# Substitutions in a minibinder against a DUF2693 domain-containing protein

The starting design is a helical, 92-residue minibinder modelled against a DUF2693 domain-containing protein.

Target sequence: MSKQILTDKETKHFLMKAFGCTQQFVWQALTFRRDSETARRIRVLALKRGGKLVDGYVPKCETTHEEVEKTMTQTFGPRVKLVVDKETGDVSVYVDGQLKDSYKNITVPDLMQLQGEVQLMAAAL

Starting binder: STYQEQFAQNLKNAQYLFTFRALNGGKSQFKKAVEGLEEYKEILEDIKDKDIKKARKKLKKVVKFLKDTDVDKLSEKDKEEILKKVKDIVNQ

The binder's first helix supplies most of the interface. Its Gln6, Asn10, Asn13 and Arg21 hydrogen-bond to the target's strands and loops, while Phe7, Leu11 and Phe18 cover a nonpolar patch around target Val108 and Met112. Leu37 and Tyr40 join them from the binder's second helix.

All structures and outcomes here come from comparing computed predictions, with nothing measured. Each mutant is judged against the parent, the best design at that point.

## Q6I and R21L

Together, Q6I and R21L are expected to hurt badly. In the parent, Gln6 hydrogen-bonds to the target backbone at Cys61, and Arg21 does so at Lys86 and Thr88. Aliphatic side chains cannot make these bonds, which may be why the mutant has no reliable placement.

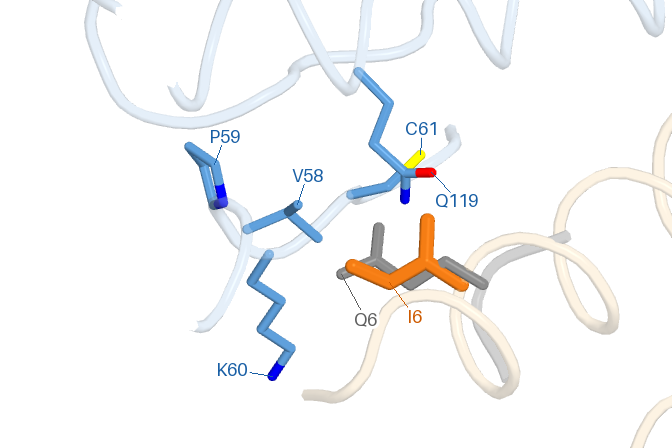
Q6I near target Lys60, Cys61 and Gln119, with the old side chain gray, the new one orange and target residues blue. Throughout, dashed lines are the polar contacts of just the one model drawn; the discussion ignores those that don't recur across predictions.

## Q6V and F18I

Pairing Q6V with F18I is expected to hurt severely, leaving the docking uncertain. Valine lacks the amide of Gln6, and isoleucine probably covers less of target Ile106, Thr107, Val108 and Leu111 than the Phe18 ring does. Either loss could be responsible.

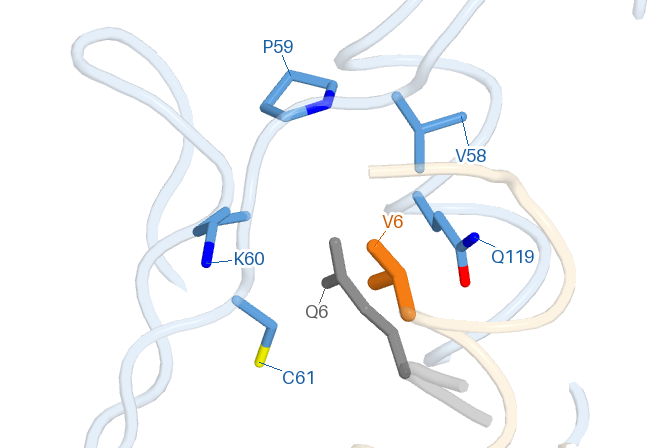
Q6V beside target Pro59, Lys60, Cys61 and Gln119.

## R21W and G36Q

R21W with G36Q is expected to hurt greatly, and no dependable complex emerges. Tryptophan is unlikely to reproduce arginine's bonds to target Lys86, Thr88 and Asn105. Binder Gly36 grazes target Val108 and Pro109, so glutamine might also crowd that spot.

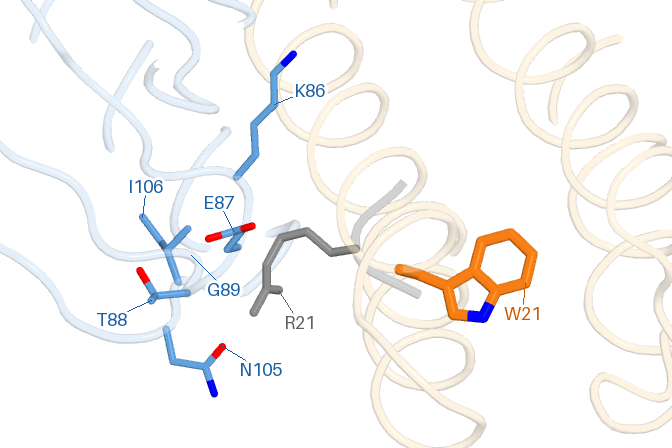
R21W, overlaid on the parent's pose, near target Lys86, Thr88 and Asn105.

## Q6I, L11W and N13L

The combination of Q6I, L11W and N13L is expected to hurt heavily. It removes the polar groups that bond to target Cys61 and Thr63, and adds bulk where Leu11 meets target Met112. With the mutant's position unresolved, these possible causes cannot be separated.

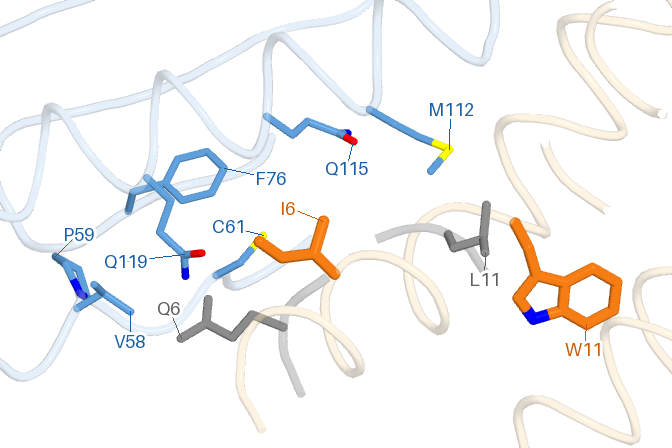
Q6I and L11W with target Cys61, Phe76, Met112 and Gln115.

## Y40H

Y40H alone is expected to hurt sharply, and the binder no longer docks convincingly. Tyr40 lies against target Val108, Pro109 and Met112. The smaller, more polar histidine is presumably a poor cover for these hydrophobic side chains.

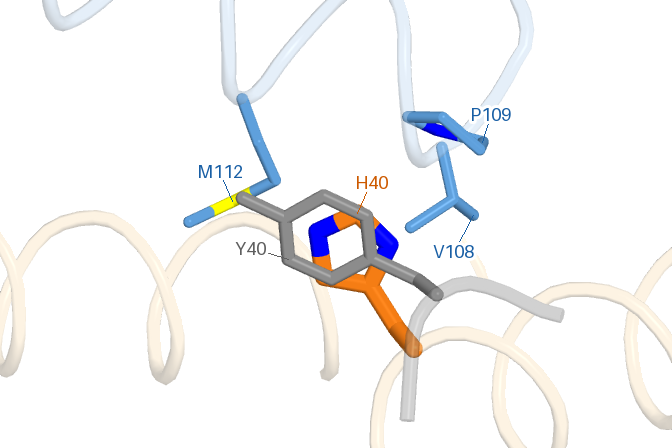
Y40H facing target Val108, Pro109 and Met112.

## F18Y and R21E

F18Y plus R21E is expected to hurt greatly. No trustworthy arrangement is predicted, but the parent suggests two costs: tyrosine brings a hydroxyl to the nonpolar patch at target Val108, and glutamate cannot donate hydrogen bonds to the target's backbone carbonyls as Arg21 does.

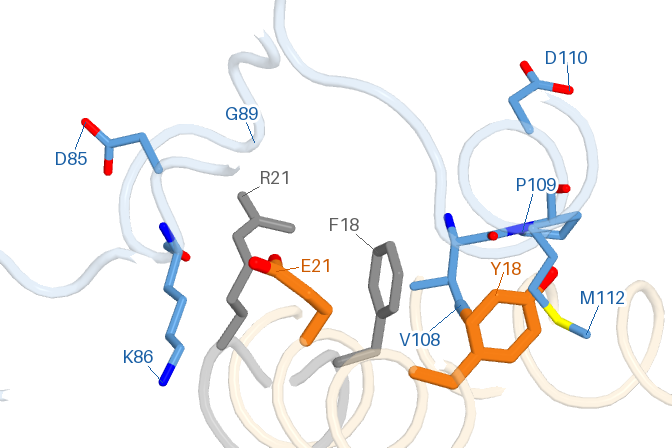
R21E and F18Y with target Asp85, Lys86, Val108 and Met112.

## F20Y and E35K

Together, F20Y and E35K are expected to help. Tyr20 rests on target Lys86 just as Phe20 does, and binder position 35 makes no lasting contact with either charge. The contacts do not explain the gain. Both substitutions enter the parent.

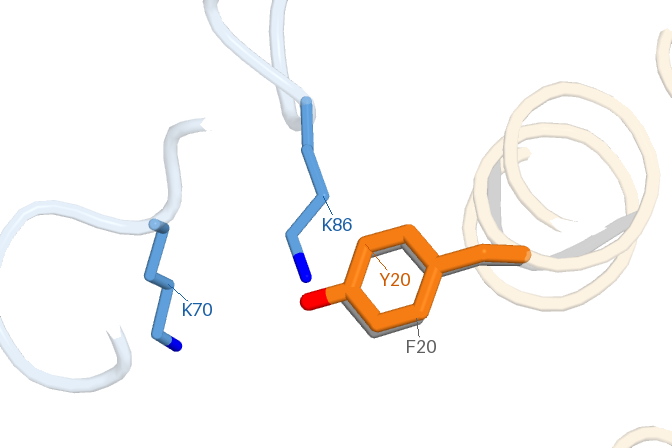
F20Y beside target Lys70 and Lys86.

## A14F and Y40Q

A14F combined with Y40Q is expected to hurt. Ala14 only brushes target Leu111 and Met112, whereas Phe14 presses on both and reaches target Met72, Gln74 and Gln115. Gln40 keeps the tyrosine's partners. Elsewhere, Asn10 gains a bond to target Gln115, but packing on target Cys61 and His65 is lost. Added contact is not enough here, perhaps because glutamine suits the nonpolar patch poorly or the new ring shifts the helix.

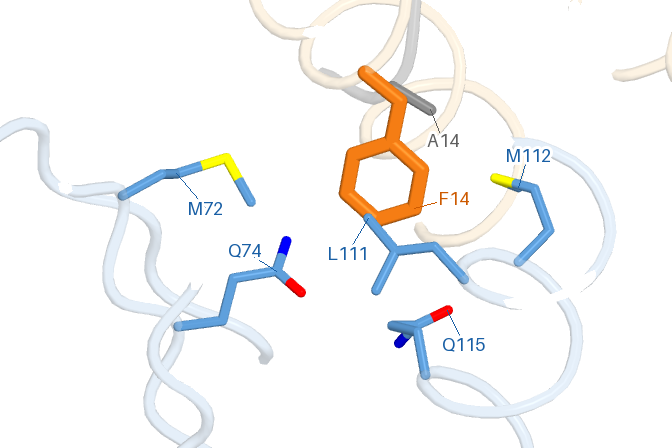
A14F among target Met72, Gln74, Leu111, Met112 and Gln115.

## S1A and Y3V

S1A and Y3V are expected to make little difference. Their hydrogen bonds to target Val58 and Gly56 run backbone to backbone and survive. Val3 gives up the ring's packing on target Gly116, Gln119 and Leu120, suggesting that it contributes little in this parent. Neither substitution is kept.

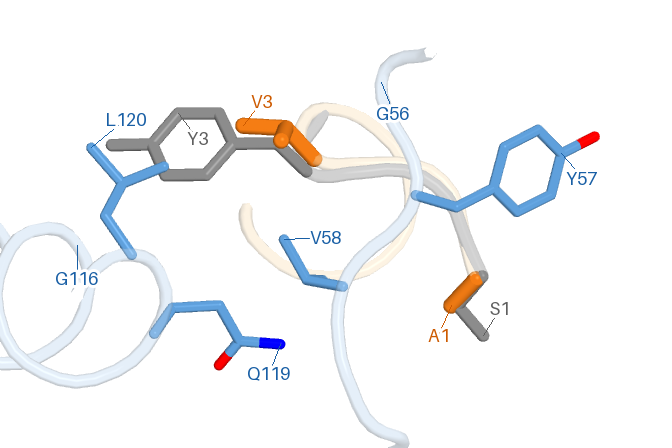
Y3V and S1A near target Gly56, Val58, Gln119 and Leu120.

## T19A, K77E and K84E

As a set, T19A, K77E and K84E are expected to help. None of these positions holds a target contact before or after. The glutamates in the fourth helix make the binder more negative, which might suit the target's basic residues, though no substitution can be credited alone. All three carry forward.

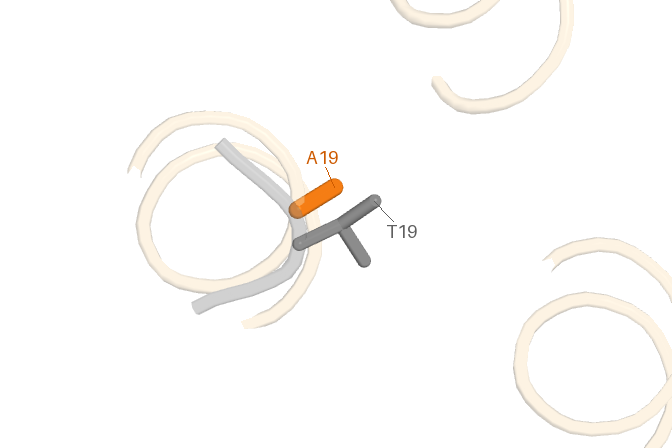
T19A, with no target residue near enough to draw.

## N13Y

On its own, N13Y is expected to hurt badly. Asn13 both touches and hydrogen-bonds to Thr63 on a target strand. A bulky ring probably cannot fit where the short amide sits, consistent with the mutant's uncertain placement.

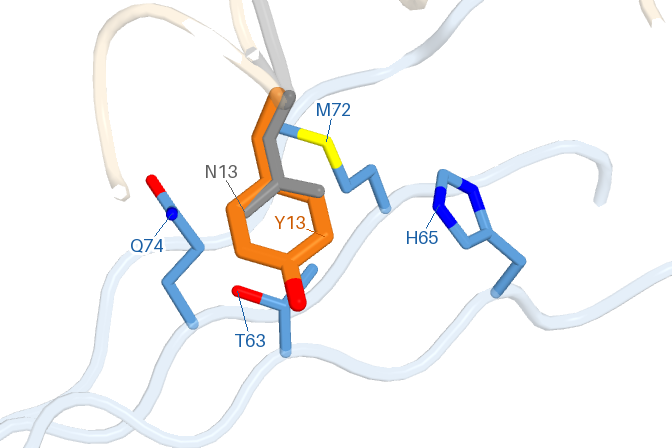
N13Y near target Thr63, His65, Met72 and Gln74.

## Q6M, L17A and L37I

Q6M, L17A and L37I are jointly expected to hurt severely, with no credible docking. Methionine forfeits the Gln6 side-chain bond to target Cys61. Alanine strips away the bulk that Leu17 lays against target Met72, Val84 and Lys86, and isoleucine alters the shape facing target Val108. Any of these may contribute.

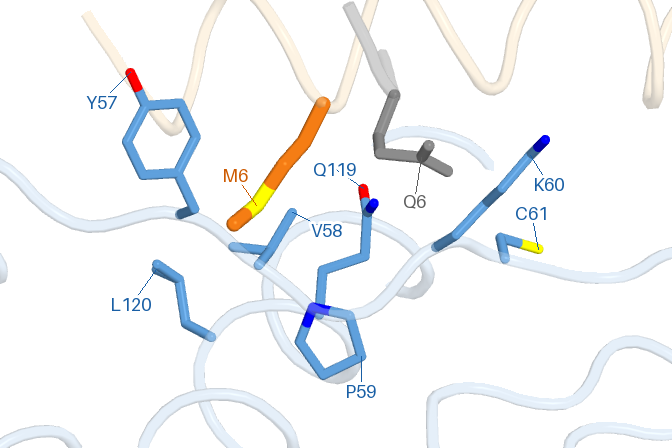
Q6M, superposed on the parent's pose, near target Val58, Lys60 and Cys61.

## A19T, Y20F and F65L

The reversions A19T and Y20F, together with F65L, are expected to be neutral. Phe20 still meets target Lys86, and binder positions 19 and 65 stay off the interface. A bond to target His65 appears as contacts with target Tyr57 and Val58 fade. This hints that the earlier gains owe more to the charge substitutions, although F65L clouds the comparison. The parent stands.

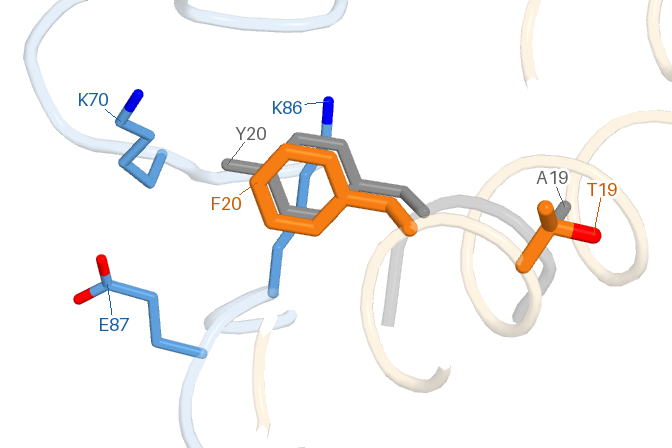
Y20F and A19T with target Lys70, Lys86 and Glu87.

## S1Q, Y20R and R21K

Combining S1Q, Y20R and R21K is expected to hurt greatly and leaves the complex ill-defined. Ser1 bonds through its backbone, so the other changes seem likelier causes. Arg20 puts a positive charge beside target Lys86, and binder Lys21 keeps arginine's charge but lacks its branched array of hydrogen-bond donors.

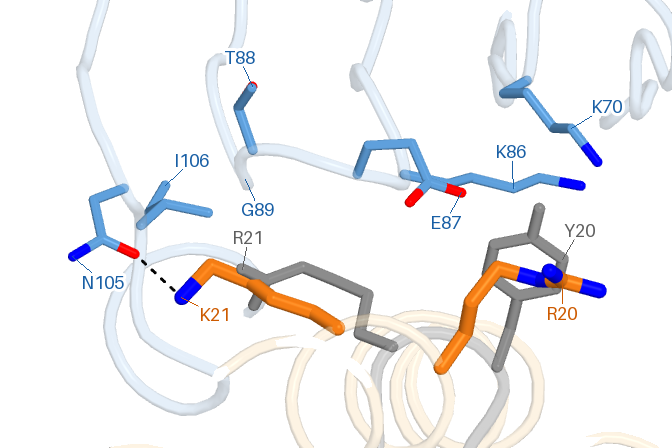
R21K and Y20R near target Lys70, Lys86, Thr88 and Asn105.

## S1V and R21F

S1V with R21F is expected to hurt. Val1 keeps the backbone bond to target Val58 and picks up target Lys60, while binder Gln6 loses its packing on both. Phe21 still lies against target Lys86 and Gly89 but makes none of arginine's hydrogen bonds, suggesting that packing alone serves this loop less well.

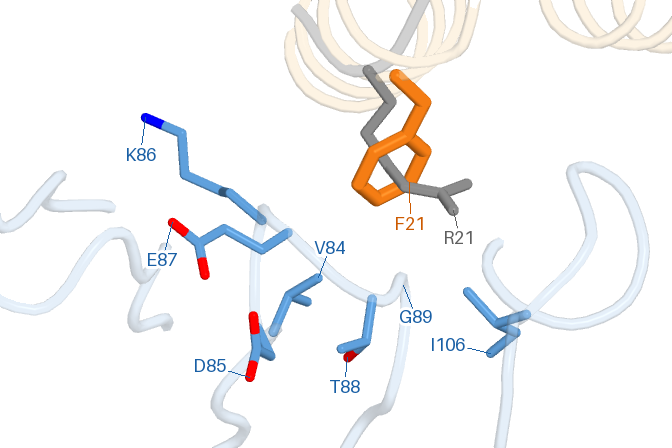
R21F against target Lys86, Thr88 and Gly89.

## L37A and Y40W

The pair L37A and Y40W is expected to hurt heavily, and the binder finds no settled position. Leu37 and Tyr40 share target Val108 in the parent. Shortening the leucine likely opens a gap that a larger neighbouring ring is not shaped to fill.

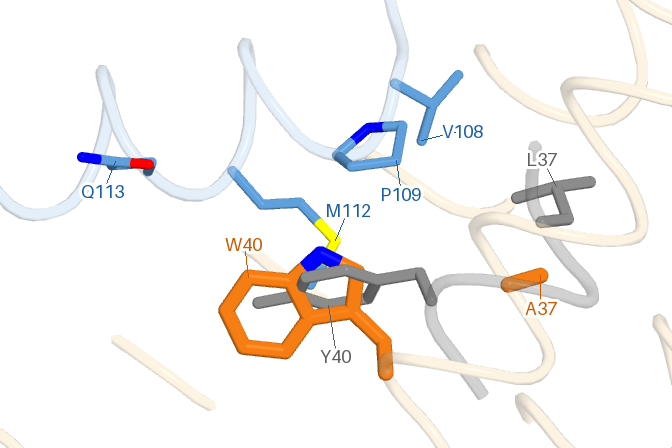
Y40W and L37A facing target Val108, Pro109 and Met112.

## I43E

By itself, I43E is expected to help. Ile43, in the second helix, rests on target Pro109, whereas Glu43 only skims that proline and target Lys48. Attraction to the lysine is a plausible reason, but the binder's N-terminal contacts also rearrange. Tyr3 and Gln4 engage target Leu47, and Gln6 bonds to the backbone of target Pro59, while Ser1 and Thr2 release target Val58 and Tyr57. This mutant becomes the parent.

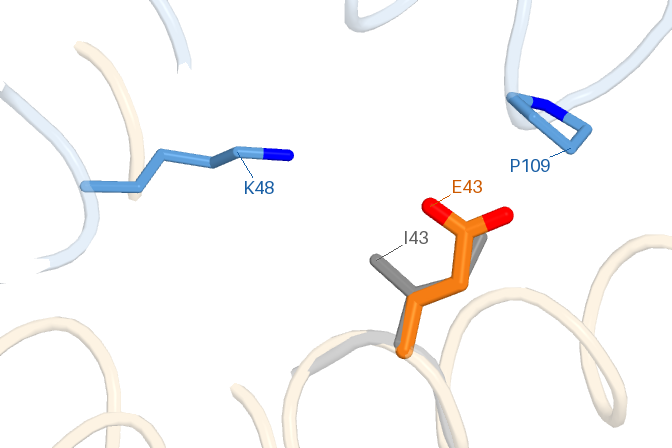
I43E near target Lys48 and Pro109, with the old binder laid onto the new pose.

## L44Q and D46Y

L44Q alongside D46Y is expected to hurt badly, leaving no reliable docking. Leu44 and Asp46 merely graze target Lys48 and Arg49, respectively, so contacts explain little. The binder may lose internal packing from the leucine, or charge attraction from the aspartate.

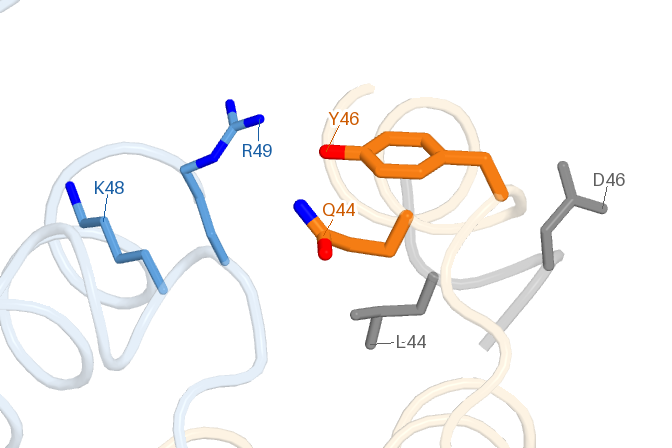
L44Q and D46Y beside target Lys48 and Arg49.

## I47D

The loop substitution I47D is expected to hurt. Binder Ile47 leans on target Lys48, and aspartate keeps no stable contact despite its complementary charge. The contacts with target Leu47 and Pro59 gained with I43E also vanish. This position seems to need nonpolar bulk against the lysine's carbon chain, and isoleucine stays.

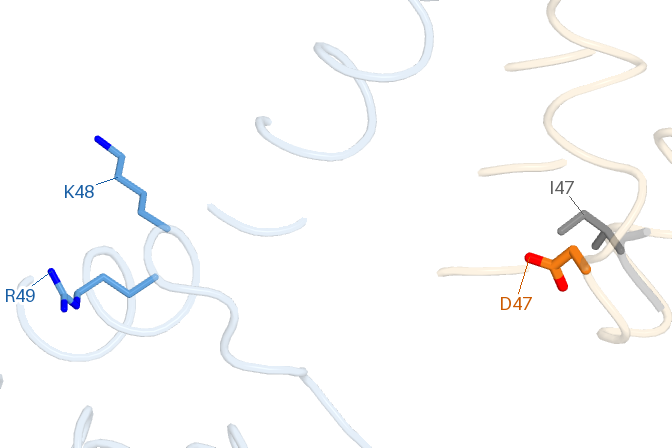
I47D beside target Lys48 and Arg49.

## The resulting design

The best design carries T19A, F20Y, E35K, I43E, K77E and K84E. Together they are expected to help greatly relative to the start, and the interface is predicted with confidence.

Final binder: STYQEQFAQNLKNAQYLFAYRALNGGKSQFKKAVKGLEEYKEELEDIKDKDIKKARKKLKKVVKFLKDTDVDKLSEEDKEEILEKVKDIVNQ

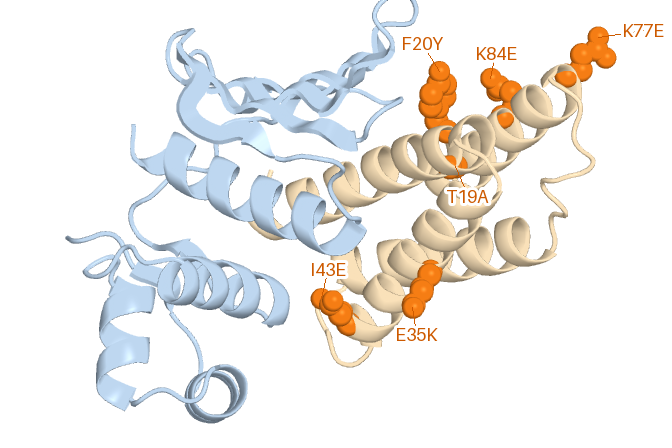
The final complex, with the target pale blue, the binder pale orange and side chains that differ from the start as orange spheres.

## What this target wants

The predictions favor a first helix with well-placed polar groups: Gln6 for the target backbone at Pro59 and Cys61, a compact Asn13 at target Thr63, and Arg21 for the target's Lys86 loop. Every mutant replacing Gln6 or Arg21 fares worse, though always with other substitutions present. Asn10, bonded to target Gln74, is untested.

They also favor close-fitting hydrophobic side chains: Phe7, Leu11, Phe18, Leu37 and Tyr40 over the target's Val108 and Met112 patch, and Leu17 against target Met72 and Val84. Near target Lys48, the preference is glutamate at binder position 43 and isoleucine at 47.

The clearest things to avoid are a bulky ring at 13, a smaller polar residue at 40 and an acid at 47. The predicted gains come from the rim of the interface and positions beyond it, with the central side chains left intact.